# Phosphoesterase and a three-helix minibinder: a walk through the side chains

The target is a phosphoesterase from Staphylococcaceae.

Target sequence: MKVLVISDNHSERNILTEVYDTVKPDAAIHLGDSEFPYDDPEMEKFLRVTGNTDRDSNYPETGLHEETGMFYTHGHLFGIKSDRNTLAEKAAETGAKYALYGHSHVAKIEKIQGVYAINPGSITSSRNEYPESYLVIDTDTKIASYYNRKHKLMDEFNLGS

Starting binder sequence: MEKFKGLTKEEAKKFLEDIFKEAKRLAEQGNKKAVFELMDIFLDFVDEYQNSKGFDDELYELYKKVHAEFREIFKKFRQ

In silico complex, binder last:
């Protein structure tokens, strides 16, 4: 299953649709801070959660994509800027093997107590020299692939089994 | 460590306006590292202000304007 993971576009229009149409995923997850209404057309194809700069109360705080074992949240409620331990523990309580988060604008993959904590980076504004990014997770091969805004592969990670 | 806690609206507005000006200045100098450091300060401010007072409509629009400026700067950095 090809899962698109994207986050933190901070009011930037069209980029979410461009990435979705390029990747053509089986499932798509937006990790928050779109700053759009919940029912905005650009959000329709995404499982979606609230970030700290979203104002629509219809966004849920967390989600679980059960088919893939992916717990997803923005991260601002879990102290992810310090460490990802609380996030990983919450994901494990749901039976998830993956904890997807955003908020920090830093692309990162960590394994914590049997859970992969995964940040796709910000599609709009990276915090460092690593380019703005989105992530594609192939659940059959267990490969997580980072792409830039020009849709070029930057890095691959083997998440194992 | 909560250096933005307790700002008035007027102080928050001025802070956002100052960040906007400083981001443009640093980008014109080509100082990428300082722009990233300013982005860290900006996002920490947004996080703390949203957790305490929350932006009203005026501050929210100003916040979005500042973030859009960083977006345009970063597009140029990646060219």
């Amino acid at each position: 299953m090809k899962v698109l993971v994207i986050s933190d576009n901070h009011s930037e229009r069209n980029i979410l649709t461009e990435v979705y149409d390029t990747v053509k995923p089986d499932a798509a997850i937006h990790l928050g801070d779109s700053e759009f209404p919940y029912d905005d057309p650009e959000m329709e194809k995404f499982l979606r959660v609230t970030g700290n700069t979203d104002r629509d109360s219809n966004y849920p705080e967390t989600g679980l994509h059960e088919e893939t074992g992916m717990f997803y949240t923005h991260g601002h409620l879990f102290g992810i800027k310090s460490d990802r331990n609380t996030l990983a523990e919450k994901a494990a309580e749901t039976g998830a093997k993956y904890a997807l988060y955003g908020h920090s604008h830093v692309a990162k993959i960590e394994k914590i107590q049997g859970v992969y904590a995964i940040n796709p980076g910000s599609i709009t504004s990276s915090r460092n020299e690593y380019p703005e990014s989105y992530l594609v997770i192939d659940t059959d091969t267990k490969i997580a692939s980072y792409y830039n805004r020009k849709h070029k592969l930057m890095d691959e990670f083997n998440l194992g089994s | 460590m909560e250096k933005f806690k307790g700002l008035t609206k007027e102080e928050a507005k001025k802070f956002l306006e100052d960040i906007f000006k400083e981001a443009k200045r640093l980008a014109e100098q080509g100082n990428k590292k300082a722009v990233f450091e300013l982005m860290d300060i900006f996002l920490d401010f947004v996080d703390e202000y949203q957790n305490s007072k929350g932006f009203d409509d005026e501050l929210y629009e100003l916040y979005k304007k500042v973030h859009a400026e960083f977006r345009e700067i970063f597009k140029k950095f990646r060219q």

Everything below, structures and outcomes alike, was computed by a structure prediction model, and no experiment has checked it.

## F36→L + F74→H

Relative to the starting design, which is the best design so far, F36→L + F74→H is predicted to make the interaction with the target stronger. Both changes carry forward. On the binder's helix 2, F36 packs against the target's R127, N128 and E129; L36 keeps N128 and E129. On helix 3, F74 packs against the target's S125, while H74 moves to E132, packing there and hydrogen-bonding to it. Nearby, the binder's M39 now packs on S125 and D40 on R127. A likely contributor is that histidine can hydrogen-bond to an acidic residue and phenylalanine cannot, but the two changes arrive together, so neither earns the credit alone.

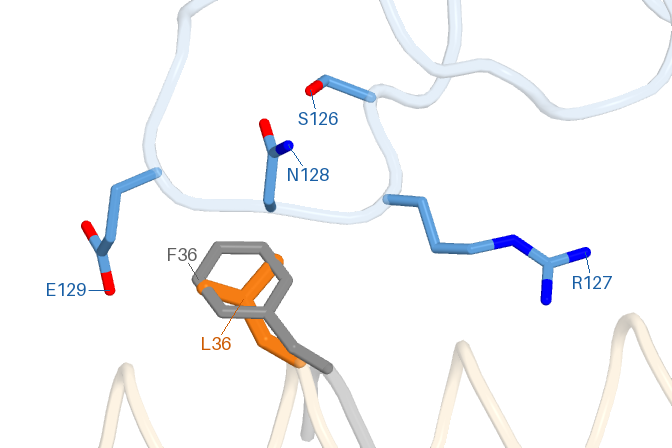
Close-up of F36→L beside the target's S126, R127, N128 and E129, with the old side chain in gray, the new one in orange and the target's residues in blue. These views use one predicted model apiece and draw its polar contacts as dashes; the text counts only contacts that most of the models share.

## F55→L + K64→Q

In terms of binding the target, F55→L + K64→Q presumably makes the binder about on par with the best design so far, which stays as it is. F55, in the loop between helices 2 and 3, only grazes the target's R55, and so does L55. On helix 3, K64 has slight contact with the target's S11 and E35, whereas Q64 hydrogen-bonds to both. The binder's Y60 also gains packing on E35. These extra contacts bring no predicted benefit, perhaps because glutamine gives up a positive charge near the acidic E35.

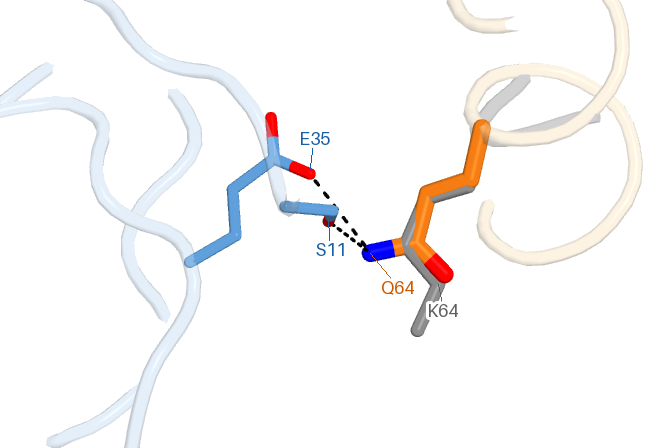
Close-up of K64→Q beside the target's S11 and E35.

## D40→V + L43→Y + D44→E + D57→E

With D40→V + L43→Y + D44→E + D57→E, the mutant is predicted to associate with the target far less readily than the best design so far, which is kept. On helix 2, D40 and D44 both form salt bridges with the target's R127, and D44 also reaches K81. V40 and E44 hold no steady contact at all. Y43 keeps the packing of L43 on H105 and R127 and adds a hydrogen bond to S125; on helix 3, E57 keeps the salt bridge of D57 with R55. The binder's D47 gains a hydrogen bond to N52, but L36 and M39 lose their packing. The probable problem is the lost charge pairing with K81 and R127. Although E44 has the same charge as D44, its longer side chain does not restore the contact.

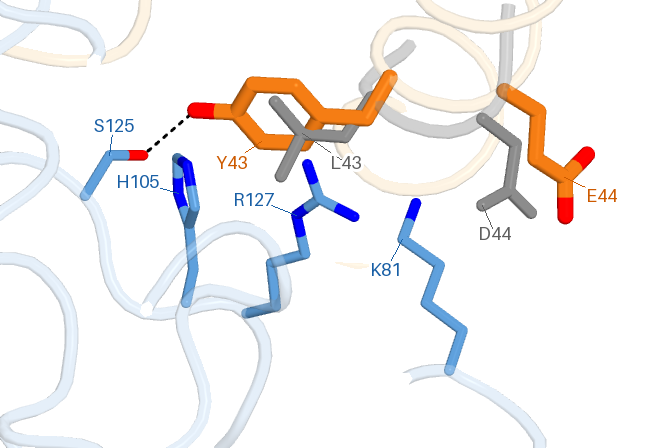
Close-up of L43→Y and D44→E beside the target's K81, H105, S125 and R127.

## Y60→M + R71→M

Bearing the Y60→M + R71→M changes, the binder is predicted to bind the target much less strongly, so the best design so far stands. Both residues are on helix 3. Y60 packs on the target's R55 and hydrogen-bonds to the backbone of T53; M60 keeps only the packing. R71 packs on E12 and T124, and M71 still does. Elsewhere, D40 gains a hydrogen bond from its own backbone to R127. The clearest visible loss is the hydrogen bond at position 60, which methionine cannot make, though the pair of changes leaves the shares unsettled.

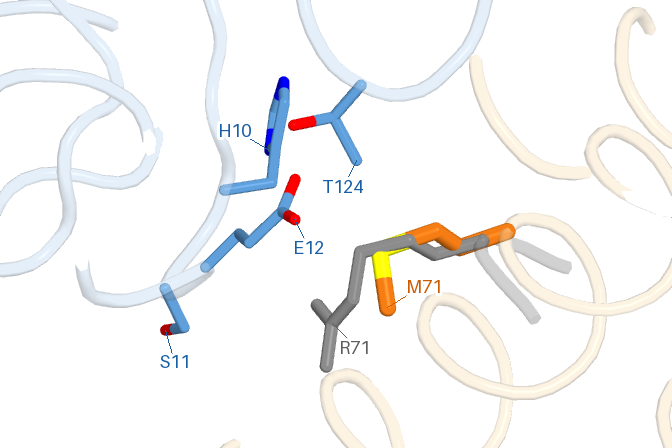
Close-up of R71→M beside the target's H10, S11, E12 and T124.

## K32→E + A34→G + M39→F + D40→S

K32→E + A34→G + M39→F + D40→S yields a binder that, compared to the best design so far, is predicted to grip the target more firmly. All four changes, which lie on helix 2, carry forward. Positions 32 and 34 have no steady target contact before or after. M39 packs on the target's S125, while F39 spreads over S125, S126 and R127. D40 holds R127 with a salt bridge and packing; S40 gives up the charge but keeps the packing and hydrogen-bonds to R127 through both side chain and backbone. The binder's H74 also gains a hydrogen bond to the backbone of S126. The larger aromatic surface at position 39 plausibly helps, though no single change is isolated here.

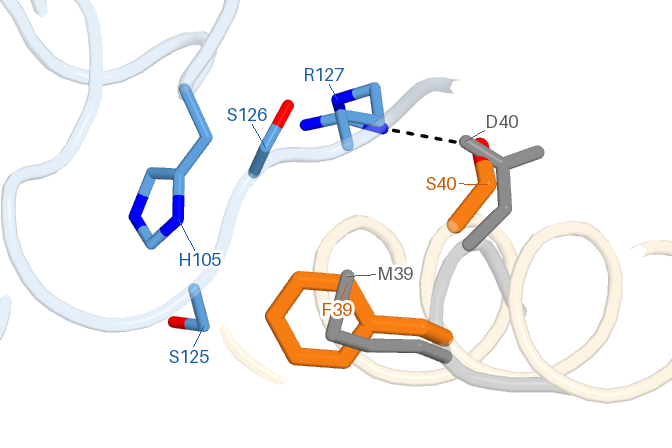
Close-up of M39→F and D40→S beside the target's H105, S125, S126 and R127.

## E2→K + H67→M

Relative to the best design so far, E2→K + H67→M is predicted to make the interaction with the target neither noticeably stronger nor weaker, and nothing is carried forward. Position 2, in the loop at the start of the chain, has no steady target contact with either residue. On helix 3, H67 packs on the target's H10 and hydrogen-bonds to S125. M67 keeps the packing but, lacking a polar group suited to the job, drops the hydrogen bond. That bond therefore seems to matter little to the prediction.

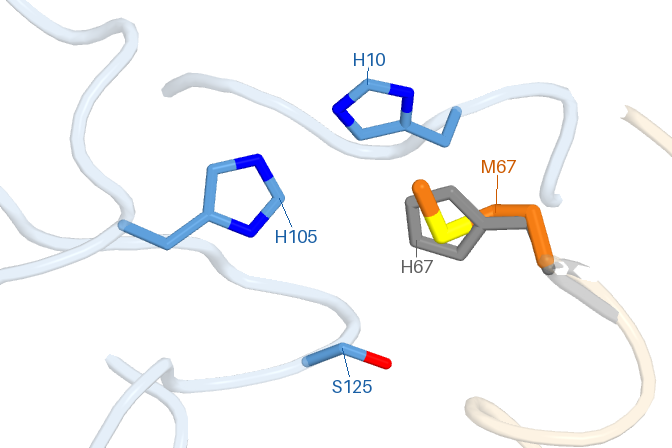
Close-up of H67→M beside the target's H10, H105 and S125.

## R71→G + K75→R

In terms of binding the target, R71→G + K75→R presumably makes the binder roughly equal to the best design so far, which remains in place. On helix 3, R71 packs on the target's E12 and T124, while G71 has little more than a touch on T124. One turn along, K75 forms a salt bridge with E12, and R75 keeps it while also packing on R149, despite the like charges there. The binder's R78 gains a hydrogen bond to the backbone of E129. Retaining a positive charge at position 75, opposite acidic E12, may offset the loss at 71.

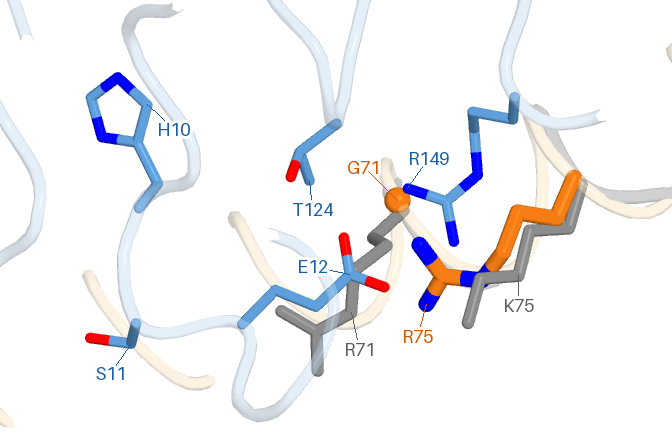
Close-up of K75→R and R71→G beside the target's H10, S11, E12, T124 and R149.

## F55→D + D57→Q + K64→Y + H67→S

With F55→D + D57→Q + K64→Y + H67→S, the mutant is expected to associate with the target less readily than the best design so far, which is retained. In the loop, D55 loses the slight contact of F55 with the target's R55. On helix 3, D57 has a salt bridge with R55, and Q57 replaces it with a hydrogen bond. Y64 packs on S11, but S67 scarcely meets H10 and no longer hydrogen-bonds to S125. R71 gains a hydrogen bond to the backbone of H10, while Y60 loses its own to the backbone of T53. Exchanging a charged pair for a neutral one at R55 probably costs something, but four changes share the result.

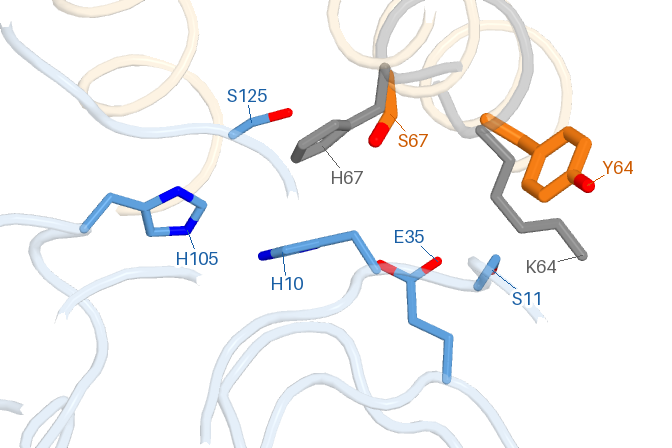
Close-up of H67→S and K64→Y beside the target's H10, S11, E35, H105 and S125.

## F39→Y + L43→Y

Bearing the F39→Y + L43→Y changes, the binder is predicted to bind the target much less strongly, and the best design so far is unchanged. On helix 2, F39 packs on the target's S125, S126 and R127; Y39 packs only on S125, with a new hydrogen bond to it. Y43 keeps the packing of L43 on H105 and R127. Around them, L36 loses N128, S40 its packing on R127, and D47 its packing on H103. Perhaps the added polar hydroxyls suit this packed patch poorly.

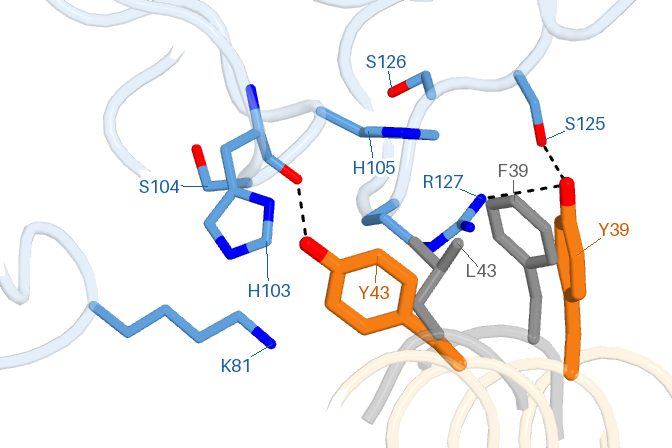
Close-up of L43→Y and F39→Y beside the target's K81, H103, S104, H105, S125, S126 and R127.

## L43→A + Y60→D + Y63→F + K75→R

L43→A + Y60→D + Y63→F + K75→R yields a binder that, compared to the best design so far, is predicted to grip the target far less firmly, so none of it is kept. On helix 2, A43 is too small to keep the packing of L43 on the target's H105 and R127. On helix 3, D60 swaps the hydrogen bond to T53's backbone for a salt bridge with R55. Y63 hydrogen-bonds to H10 and E35 and packs on E35 and T53; F63, without the hydroxyl, holds none of this steadily. R75 keeps E12 and adds contacts to T124 and R149. F55 gains packing on T53 and R55, and F39 on H105, but F39 loses S126 and S40 loses its hydrogen bonds to R127. The gains evidently do not compensate, though the contacts cannot rank the losses.

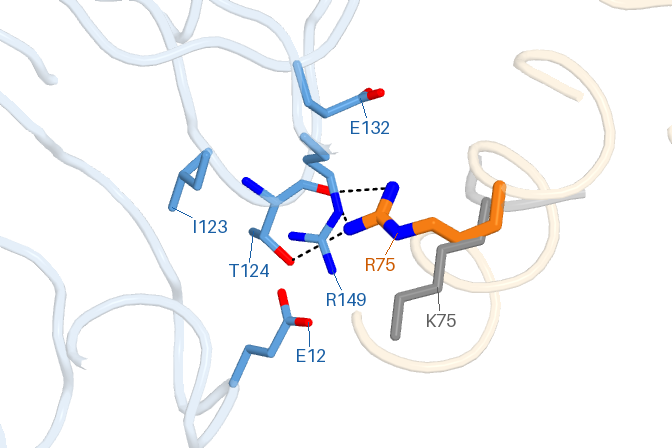
Close-up of K75→R beside the target's E12, I123, T124, E132 and R149.

## E17→K + H67→M

Relative to the best design so far, E17→K + H67→M is predicted to leave the interaction with the target about as strong as before, and the design stays put. Position 17, on helix 1, has no steady contact with the target in either form. M67 again packs on H10 without the hydrogen bond of H67 to S125. The binder's R78 also loses its hydrogen bond to the backbone of Y130. With a different partner change, M67 again appears tolerated.

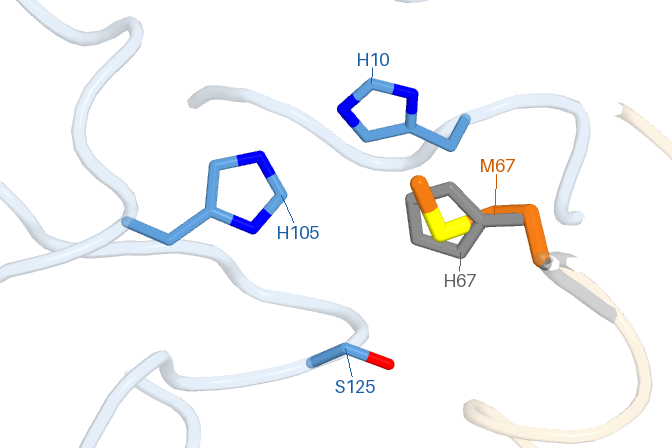
Close-up of H67→M, here alongside E17→K, beside the target's H10, H105 and S125.

## F39→G + R78→Y

In terms of binding the target, F39→G + R78→Y presumably makes the binder far inferior to the best design so far, which is kept. On helix 2, G39 has no side chain with which to cover S125, S126 and R127 as F39 does. Near the end of helix 3, R78 forms a salt bridge with the target's E132, packs on P131 and hydrogen-bonds to the backbone of N128 and Y130; Y78 merely brushes E132. H74 trades its packing on E132 and its bond to S126's backbone for a hydrogen bond to E132. Losing an aromatic ring and a positive charge together likely explains much of the drop, in unknown proportion.

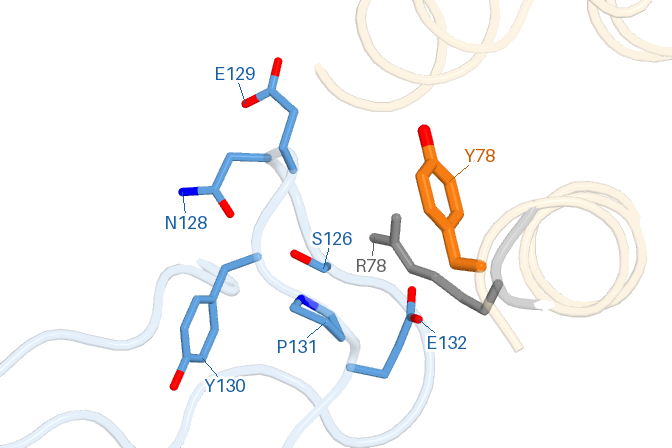
Close-up of R78→Y beside the target's S126, N128, E129, Y130, P131 and E132.

## E28→K + Q50→L

With E28→K + Q50→L, the mutant is predicted to associate with the target about as readily as the best design so far, which is not replaced. Position 28, on helix 1, stays clear of the target. On helix 2, Q50 hydrogen-bonds to the backbone of the target's N52, while L50 packs on N52 and T53. A polar contact and a nonpolar one appear roughly interchangeable here.

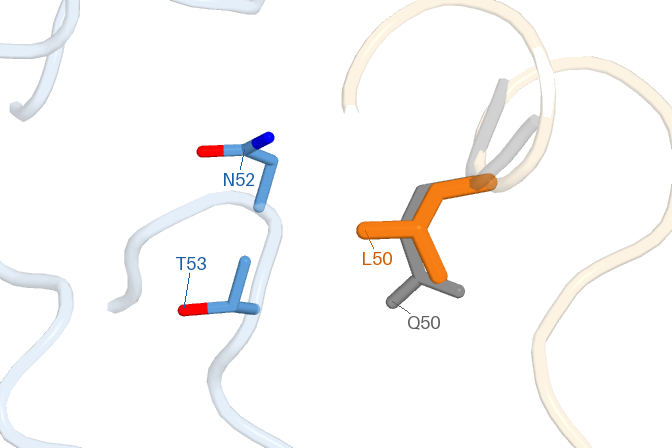
Close-up of Q50→L beside the target's N52 and T53.

## V46→T + D47→N + Y63→H + H74→S

Bearing the V46→T + D47→N + Y63→H + H74→S changes, the binder is predicted to bind the target less strongly, and the best design so far holds. On helix 2, T46 makes as little contact as V46. D47 has a salt bridge with the target's K81 and both packs on and hydrogen-bonds to H103; N47 has only faint contact with N52 and H103. On helix 3, H63 keeps the hydrogen bond to E35 but loses H10 and the packing, and S74 keeps only a hydrogen bond to E132. D56 and R78 gain hydrogen bonds to R55 and to E129's backbone. A neutral asparagine cannot pair with K81's charge, which is one probable cost among several.

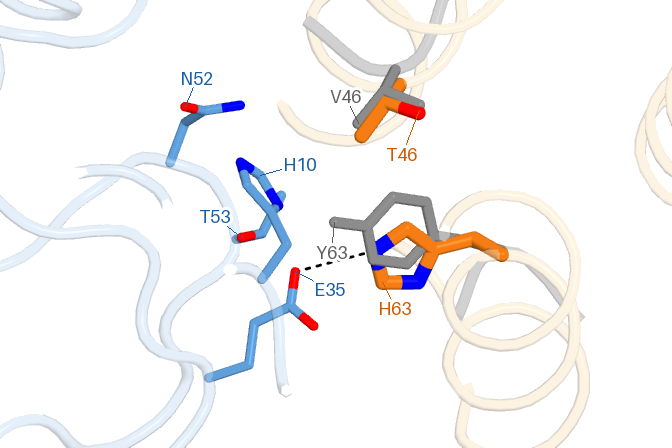
Close-up of Y63→H and V46→T beside the target's H10, E35, N52 and T53.

## L43→E + Y63→H + H74→K + K75→P

L43→E + Y63→H + H74→K + K75→P yields a binder that, compared to the best design so far, is predicted to grip the target far less firmly, so the changes are dropped. On helix 2, E43 barely meets K81, H105 and R127, despite its charge. On helix 3, H63 again keeps only E35. K74 does well on paper: it packs on S125, bonds to S126's backbone and forms a salt bridge with E132. P75, however, loses the salt bridge of K75 with E12. Elsewhere, D44 loses K81, H67 loses S125 and R78 loses Y130's backbone. Proline carries no charge and tends to disrupt helices, so it is a reasonable suspect, though not an isolated one.

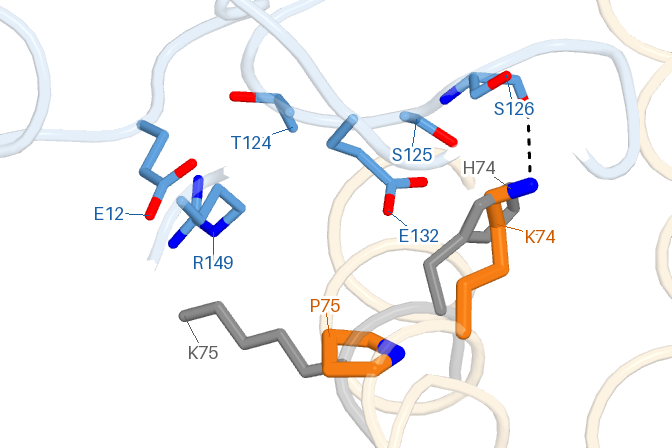
Close-up of H74→K and K75→P beside the target's E12, T124, S125, S126, E132 and R149.

## L36→V + R71→L

Relative to the best design so far, L36→V + R71→L is predicted to make the interaction with the target weaker, and neither change is kept. On helix 2, the smaller V36 packs on the target's N128 but no longer on E129. On helix 3, L71 packs on E12 and T124 just as R71 does. H74 loses its packing on E132 and its bond to S126's backbone, and R78 loses its bond to Y130's backbone. Valine's smaller size may account for the lost E129 contact; the contacts do not show why the others go.

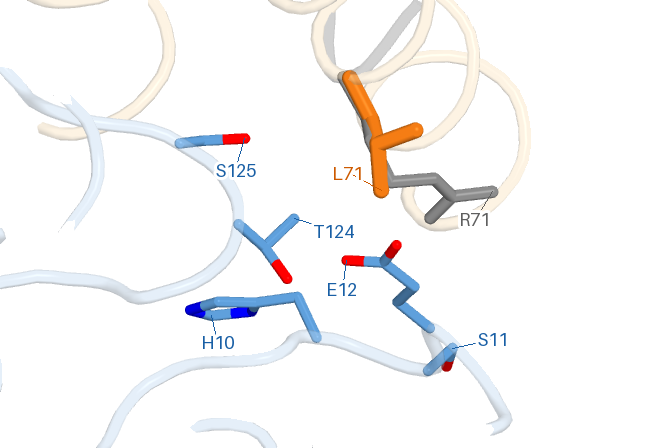
Close-up of R71→L beside the target's H10, S11, E12, T124 and S125.

## D47→H + F55→Y

In terms of binding the target, D47→H + F55→Y presumably makes the binder inferior to the best design so far, which is again retained. On helix 2, H47 packs on N52 and H103 and hydrogen-bonds to K81, but the salt bridge of D47 is gone. In the loop, Y55 packs on R55 and hydrogen-bonds to the backbone of N52 and D54. Y60 and K64 gain packing on T53 and E35, while R71 comes close to the like-charged R149. Y63 loses H10 and E35. The missing negative charge opposite K81 is a plausible cause, alongside the disturbance at Y63.

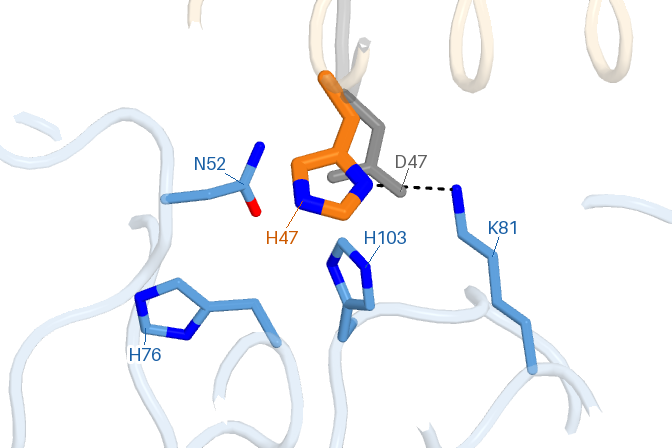
Close-up of D47→H beside the target's N52, H76, K81 and H103.

## The design that stands

The overall best is the mutant that combines F36→L + F74→H with K32→E + A34→G + M39→F + D40→S. It is predicted to bind the target far more strongly than the starting design.

Final binder sequence: MEKFKGLTKEEAKKFLEDIFKEAKRLAEQGNEKGVLELFSIFLDFVDEYQNSKGFDDELYELYKKVHAEFREIHKKFRQ

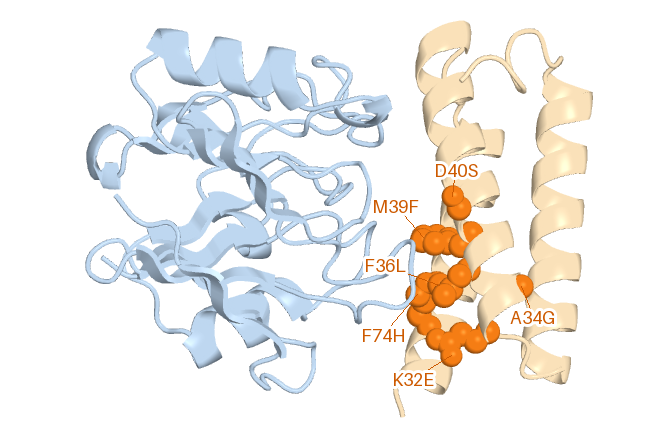
The whole final complex, with the target in pale blue, the binder in pale orange, and the side chains that differ from the start as orange spheres.

## What this target wants from a binder

The predictions favor a helix 2 that combines nonpolar packing with negative charge. Position 39 favors phenylalanine over S125, S126 and R127; its glycine and tyrosine versions both sit in much weaker mutants. Leucine looks best at 43, where tyrosine, alanine and glutamate all appear in poor company, and leucine also serves at 36. Position 40 suits a small polar serine that bonds to R127. Aspartates at 44 and 47 answer the positive charge of K81, and every replacement tried there coincides with a loss.

Helix 3 needs tyrosines at 60 and 63, for T53, R55, H10 and E35. Position 75 wants a positive charge facing E12, from lysine or arginine, and R78 does the same for E132. H74 reaches S125, S126 and E132. An acidic residue at 57 pairs with R55.

Some positions look forgiving: 67 accepts methionine, and 50 accepts leucine. Position 71 is unclear, since glycine is tolerated beside K75→R while methionine and leucine appear in weaker mutants.

What to avoid is removing charge opposite K81, E12 or E132, shrinking the side chains at 39 and 43, stripping the hydroxyl from Y63, or placing proline at 75. Since changes were always made in groups, these are leanings, not proofs, and a new contact alone does not promise a better predicted binder.